# A nanobody against a CoA-binding domain-containing protein

How does a binder grip a surface where charged and polar side chains surround a few hydrophobic ones? Each polar group it buries gives up water and needs a new partner, while each nonpolar contact needs a close fit. That was the problem posed by a patch of helices and loops on a CoA-binding domain-containing protein.

The target sequence: MADDIEWILNNSRKIAVVGISDKPDRDSYRVAKYLSDNGYEIIPVNPMIQEWNGKKAYPDILSIPESIDVVDVFRKPDAVPEIVNQAISKRVKAIWLQEGIEHPDSEKRAMANGLRVVSNRCMMKEHRKLHRK

The starting nanobody: QVQLQESGGGLVQAGGSLRLSCAASGNTSSIIDMGWYRQAPGKEREFVAGIYKERTYYADSVKGRFTISRDNAKNTVYLQMNSLKPEDTAVYYCAALLSTGGGMYWGQGTQVTVSS

Computed backbone of the complex, before any changes:
């Protein structure tokens, strides 16, 4: 909800971007670049790439050896249940499903395990809204 | 519901080894992840090692020194801790994630103390 959007944007530093692309014209690249430029630490997650913007890419959330504040998802809805299970195991603070991505059962499961959930929203667009006057 | 029982903690000199065990009982067929976390005094609980379904994963600080393994017949996971350092001193907690109901379950913890 709106309270969760603002809270996540103001209280997060480390963002694992799941489904990130190394191609600059893709939404996942552009959103991750925007967040990086605005002070967030991007942890790239995609088994098909080795690096993103000079940062080591990991094949999944479990392979990340450090704590994660937010899992930001650029994957089709059928991938969300597995991502949520791994996010719960990593004890992340929040899950953010990008535009067009919803999975109600997995969203409820994440909330029941103490995670904040945002779905069907662009993290970049919401950050811009919060900082516009 | 599941219950988790840790054992194997203790005092060991730096460079030594310990093996921790965590036995799960109850609804163990729903477990999708089992692993170890640790908490040193005044610090946040941090991940150490886990087995998610069939895959092992480790924190960087313990890679090459610690090995997690599982005996499915006993519903037990083990943490073999080699080349121990004073920085490994902590309470070690076993944790399990269920595929349904409740989510994350924790054991009571076992103290590991590594003297220099």
């Amino acid at each position: 909800m709106a309270d969760d959007i603002e809270w996540i944007l103001n209280n997060s530093r480390k963002i694992a971007v799941v489904g990130i692309s190394d191609k600059p014209d893709r939404d996942s690249y552009r959103v991750a670049k925007y967040l990086s430029d605005n002070g967030y630490e991007i942890i790239p997650v995609n088994p098909m790439i080795q690096e993103w913007n000079g940062k080591k890419a990991y094949p999944d959330i479990l392979s990340i050896p450090e704590s994660i504040d937010v899992v930001d998802v650029f994957r089709k809805p059928d991938a969300v249940p597995e991502i949520v299970n791994q996010a719960i195991s990593k004890r992340v603070k929040a899950i953010w499903l990008q535009e067009g991505i919803e999975h109600p059962d997995s969203e409820k499961r994440a909330m029941a395990n103490g995670l904040r959930v945002v779905s069907n929203r662009c993290m970049m667009k919401e950050h811009r809204k919060l900082h516009r006057k | 519901q599941v219950q988790l029982q840790e054992s194997g903690g203790g005092l060991v000199q730096a460079g030594g080894s310990l093996r921790l065990s965590c036995a799960a009982s109850g609804n163990t067929s729903s477990i999708i992840d089992m692993g170890w976390y640790r908490q040193a005094p005044g610090k946040e609980r941090e991940f150490v090692a886990g087995i998610y379904k069939e895959r092992t994963y480790y924190a960087d600080s313990v890679k090459g020194r610690f090995t997690i393994s599982r005996d499915n017949a006993k519903n037990t996971v083990y943490l073999q801790m080699n080349s121990l350092k004073p920085e490994d001193t902590a309470v070690y907690y076993c944790a399990a994630l269920l595929s349904t109901g409740g989510g994350m379950y924790w054991g009571q913890g076992t103290q590991v103390t590594v003297s220099s």

Every structure here was computed, and every statement about binding rests on prediction rather than measurement. Numbering runs sequentially along each chain, with no antibody scheme. Each candidate was made from the running best and compared with it.

## CDR3 and its neighbours

The first candidate carried L98→G in the binder's CDR3, where leucine hydrogen-bonded through its backbone to target R109. The variant's predicted affinity decreased. No reliable pose emerged. Glycine keeps the backbone groups, so added loop flexibility may have been the cost.

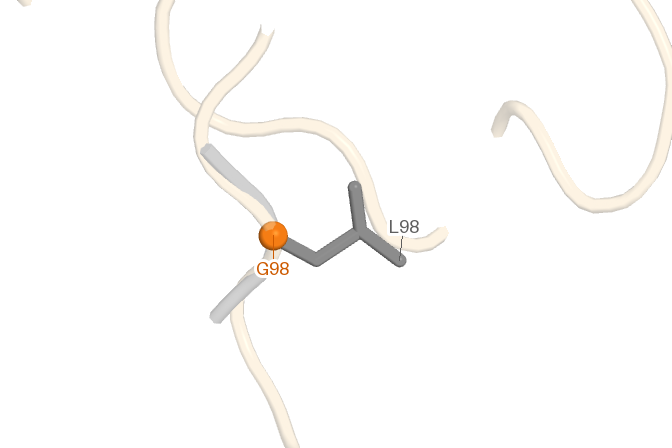
L98→G laid onto the earlier pose, with no target residue near enough to draw; close-ups show old side chains in gray, new ones in orange and target residues in blue. The close-ups each come from a single predicted structure, whose polar contacts are dashed; the text follows the consensus of the predictions, so the two can differ.

Next came Y57→P, S99→E and G103→Y. The tyrosine had rested against target L62, the serine's backbone had bonded to target R109, and the glycine had grazed target N113. When introduced together, these changes impaired predicted binding. The placement became uncertain, and no single change could be blamed.

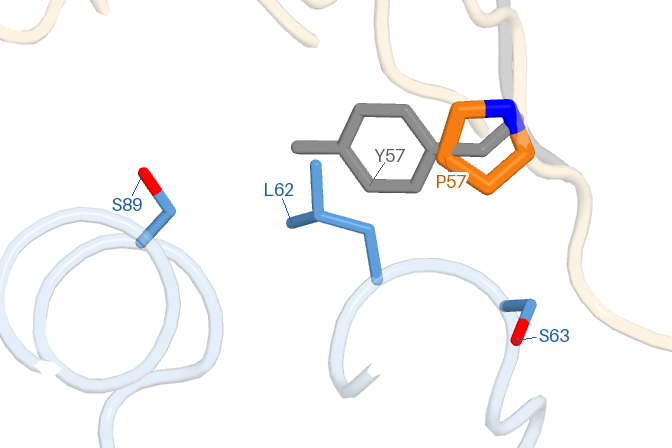
Y57→P laid onto the earlier pose, with target L62, S63 and S89.

Another candidate combined R55→H, L97→N and M104→Y. Binder R55 had formed a salt bridge with target D60, L97 had leaned on target I88, and M104 had brushed target I88, S89 and N113. The model suggested that this variant probably bound less strongly. It had no dependable pose, though losing both a charge pair and a hydrophobic contact could plausibly have hurt.

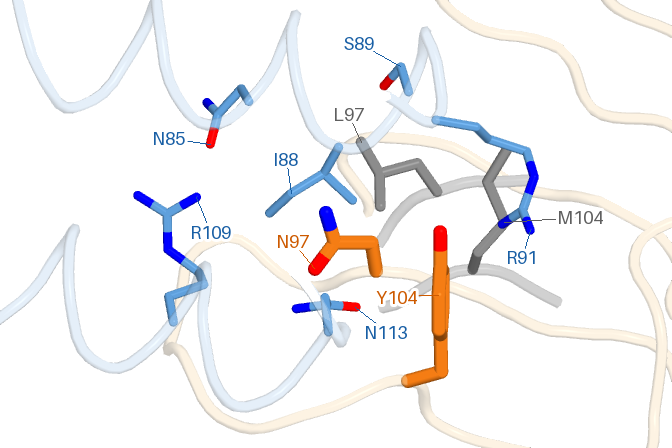
L97→N and M104→Y, with target N85, I88, S89, R91, R109 and N113.

G103→L returned to the glycine that just reached target N113. In its presence, predicted binding appeared enhanced, and this became the running best. Leucine settled against target A112 and N113, probably covering helix surface that glycine left bare. Binder L97 also gained contact with target R109, and backbone hydrogen bonds joined binder G102 to target R109 and binder D60 to target P65.

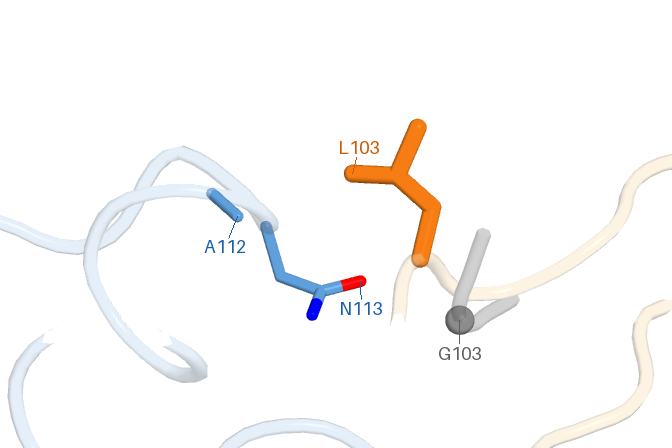
G103→L, with target A112 and N113.

L98→Y then altered the leucine whose backbone bonded to target R109. The variant was predicted to be strongly affinity-lowering. With no trustworthy pose, the contacts offered no explanation.

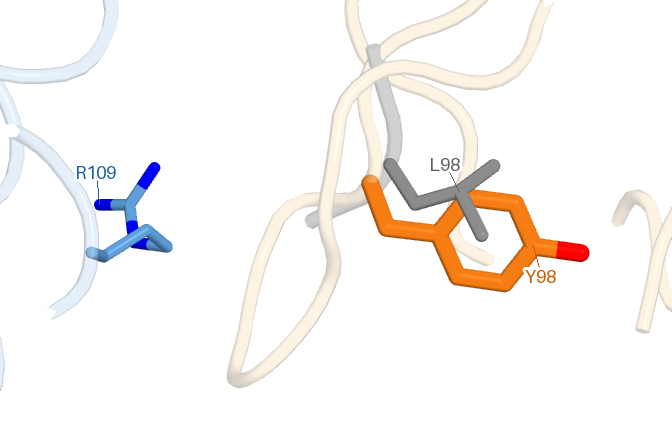
L98→Y, with target R109.

K53→R, S99→L and L103→I followed. The lysine had paired with target E82, the serine now only skimmed target R109, and the leucine lay against target A112 and N113. Predicted affinity fell sharply. The model could not settle on a pose, and the responsible change remained unknown.

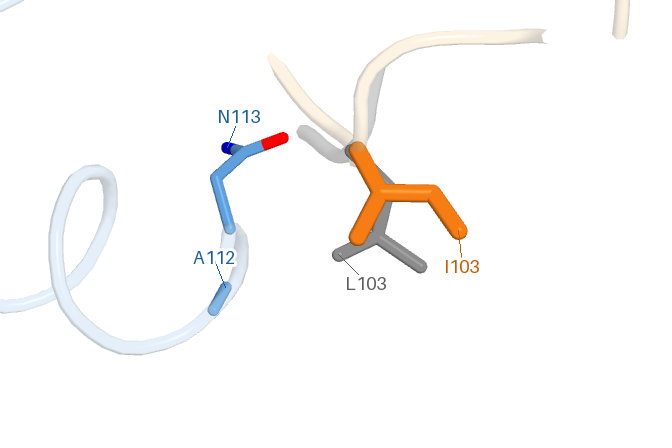
L103→I, with target A112 and N113.

## Around target I88 and S89

In the binder's CDR1, D33→L replaced an aspartate that hydrogen-bonded to target S89. This change greatly improved predicted binding and was carried forward. Leucine nestled against S89, as did binder Y37, while binder R45 gained contact and a backbone hydrogen bond with target R91. Burying a carboxylate is expensive, and the bond to serine probably had not repaid that cost.

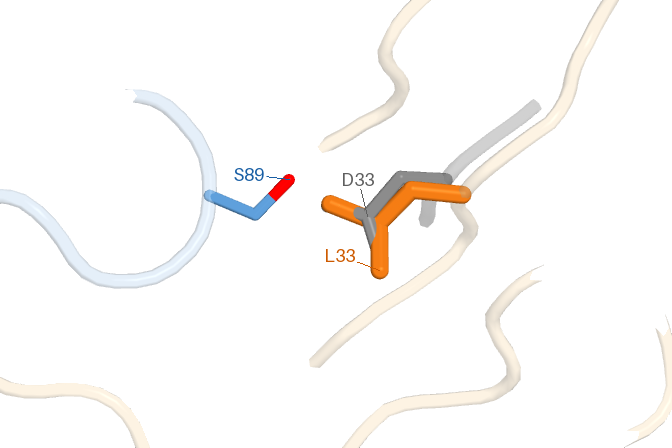
D33→L, with target S89.

L97→F enlarged a binder residue seated among target N85, I88 and R109. By prediction, the variant probably bound much less strongly. Phenylalanine still touched N85 and I88 but lost R109. The backbone bonds from binder L98 and G101 to R109 disappeared, as did the contact of binder F47 with target L62. A new salt bridge between binder E44 and target K93 did not compensate. The ring seemed to fit poorly and displace its neighbours.

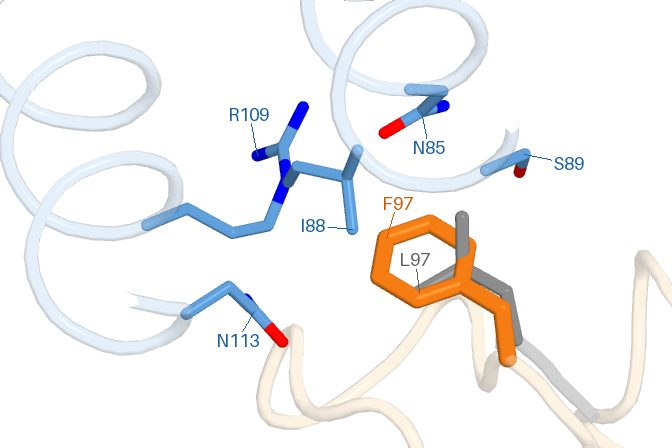
L97→F, with target N85, I88, S89, R109 and N113.

M104→L changed a methionine that now lay against target I88 and S89, its backbone bonded to target N113. Predicted binding appeared essentially unaffected, and the running best kept methionine. Leucine retained the backbone bond without the side-chain contacts, suggesting that those contributed little.

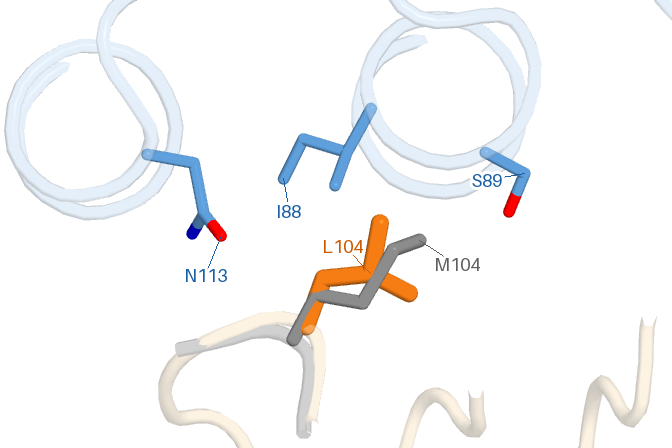
M104→L, with target I88, S89 and N113.

## CDR2 and the sides of CDR3

Y52→N shortened a CDR2 tyrosine that spanned target L62, E82, N85 and Q86 and hydrogen-bonded to E82. The prediction marked this variant as strongly affinity-lowering. No convincing pose remained. Asparagine can form hydrogen bonds, but it presumably lacked the ring's reach and breadth.

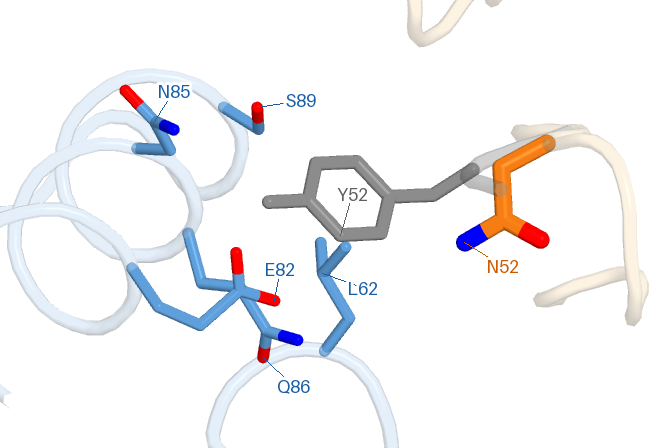
Y52→N laid onto the earlier pose, with target L62, E82, N85, Q86 and S89.

The next candidate joined I32→V, L97→G and L103→M. Binder I32 had touched target N85, L97 had met target N85, I88 and R109, and L103 had covered target A112 and N113. Computed affinity dropped steeply. The pose was unresolved; removing the side chain at 97 was a plausible cause, though not an isolated one.

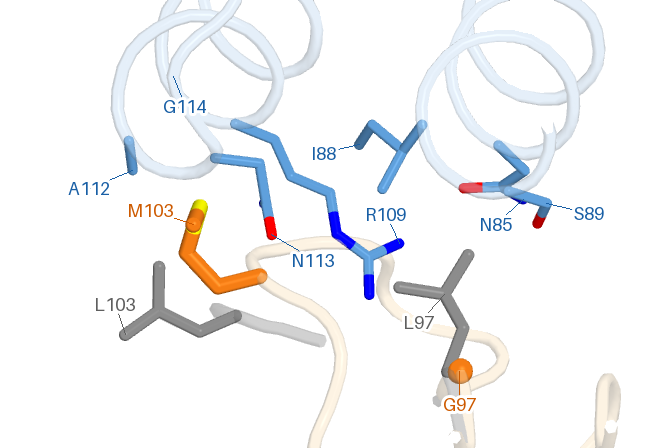
L97→G and L103→M laid onto the earlier pose, with target N85, I88, S89, R109, A112 and N113.

Y57→L, L97→I and G101→R came together. The tyrosine had hydrogen-bonded to target D60 and touched target L62 and S63, the leucine occupied its seat by target I88, and the glycine's backbone bonded to target R109. Together they severely impaired predicted binding. Binder L57 kept only L62, I97 touched I88 and S89 but lost N85 and R109, and R101 scarcely reached R109. Binder Y37, R45 and F47 also lost contacts, suggesting a general loosening.

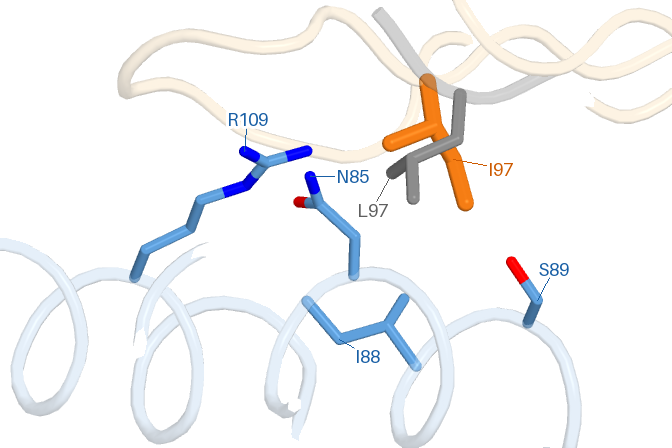
L97→I, with target N85, I88, S89 and R109.

Then came R55→L, L97→R and L103→Y. Binder R55 by now only brushed target D60, while the leucines held their places by target I88 and A112. The model indicated that this variant probably bound far less strongly. It yielded no secure pose. A positive charge beside target I88 and R109 may have been unwelcome, but the changes could not be separated.

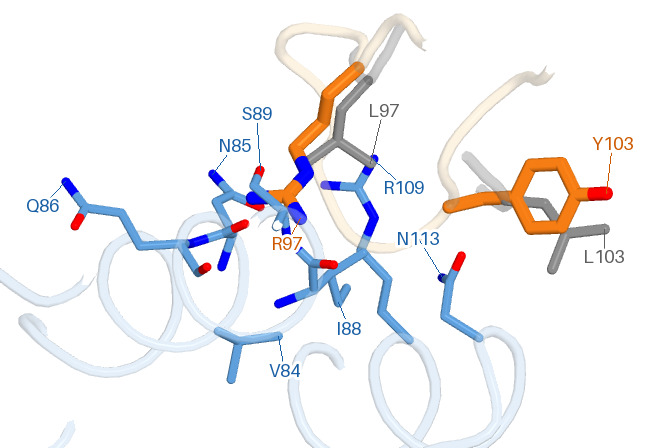
L97→R and L103→Y laid onto the earlier pose, with target residues including N85, I88, R109 and N113.

## The edges of the interface

A59→I, L98→Y and L103→V were tried together. The alanine had grazed target P65, L98 had its backbone bond to target R109, and L103 lay on target A112 and N113. With these changes, predicted binding appeared enhanced, and the candidate became the running best. Binder I59 now pressed against P65, a natural nonpolar partner, while Y98 and V103 preserved their predecessors' contacts. Binder S99 gained backbone bonds to target N85 and R109, although I32 lost N85. No change could take sole credit, and since L98→Y alone had fared badly earlier, its effect seemed to depend on context.

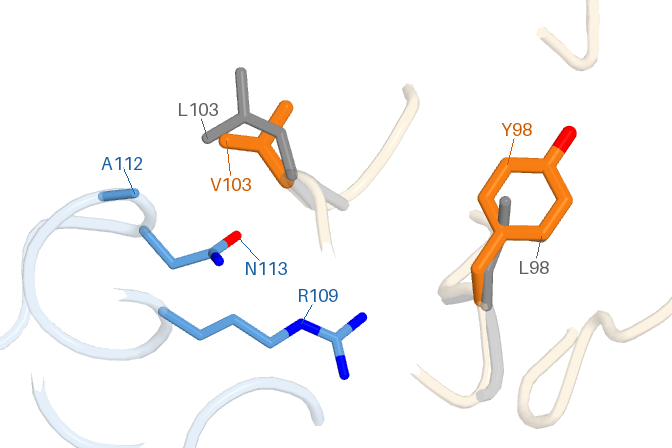
L103→V and L98→Y, with target R109, A112 and N113.

V103→M lengthened the binder residue against target A112 and N113. The variant was predicted to be affinity-preserving, and valine stayed. Methionine touched both residues only lightly, so a snug fit there was apparently not essential in this background.

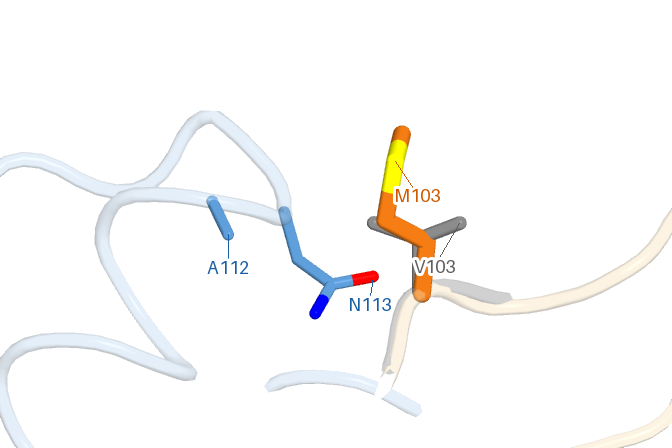
V103→M, with target A112 and N113.

Y57→I replaced the tyrosine that hydrogen-bonded to target D60 and lay across target D60, L62 and S63. Predicted affinity decreased greatly. Isoleucine made no lasting contact, the pose shifted, and binder Y37, F47 and I59 lost contacts with target S89, L62 and P65, respectively. The ring and its hydroxyl had probably helped fix the binder's orientation.

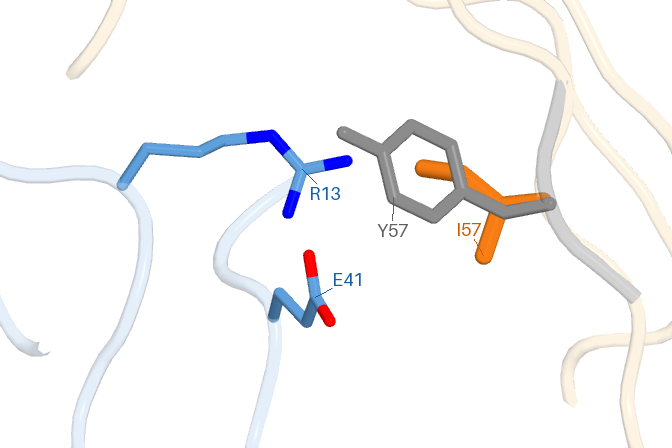
Y57→I with the old binder laid onto the new pose, showing target R13 and E41.

L33→S, K53→R and G101→R altered residues that, respectively, rested on target S89, paired with target E82 and made a backbone bond to target R109. Introduced together, they impaired predicted binding. The salt bridge and backbone bond survived, but serine hardly reached S89. Binder I32 regained target N85, while Y52 lost its close fit against E82 and L97 lost R109. Reduced nonpolar coverage may have contributed.

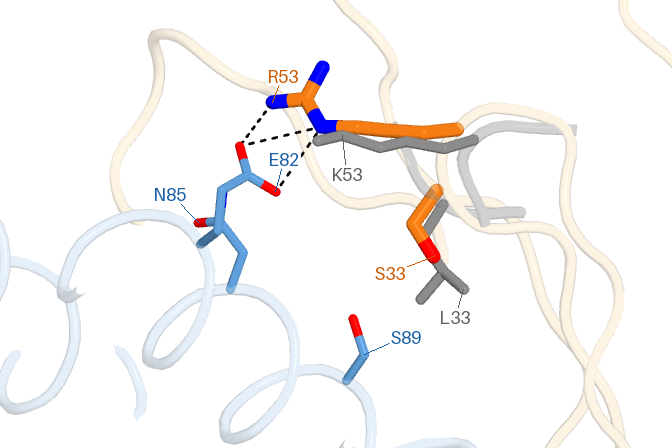
K53→R and L33→S, with target E82, N85 and S89.

## What this target wants

The best design overall carried D33→L, A59→I, L98→Y and G103→V. Its modelled interface was confident, and its predicted binding was far better than at the start.

Its sequence: QVQLQESGGGLVQAGGSLRLSCAASGNTSSIILMGWYRQAPGKEREFVAGIYKERTYYIDSVKGRFTISRDNAKNTVYLQMNSLKPEDTAVYYCAALYSTGGVMYWGQGTQVTVSS

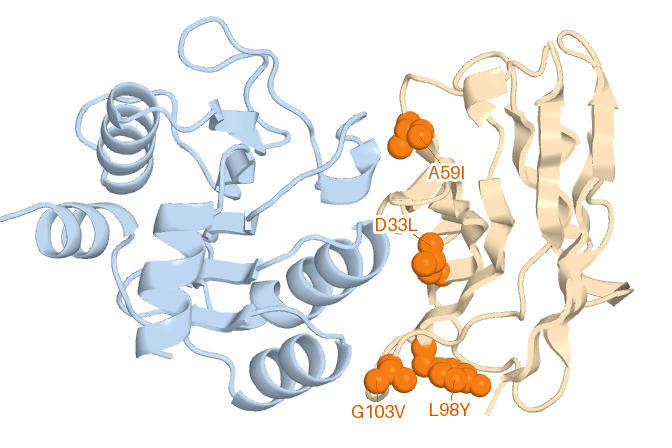
The final complex, with the target in pale blue, the binder in pale orange and side chains that differ from the start as orange spheres.

The predictions favored tyrosines at binder 52 and 57, each providing a broad surface and a hydrogen bond to a target carboxylate. They favored leucine at 33 against target S89, leucine at 97 among target N85, I88 and R109, and a medium-sized nonpolar residue at 103 over target A112 and N113. Isoleucine at 59 seemed to suit target P65, though it was never tested alone, and 104 accepted methionine or leucine.

Around these, the favored design kept binder K53 and R55 paired with target E82 and D60, its CDR3 backbone bonded to target N85, R109 and N113, and framework residues Y37, R45, F47 and W106 against the target. The predictions argued against aspartate at binder 33, an aromatic ring at 97, glycine at 98, and smaller replacements for the tyrosines at 52 and 57.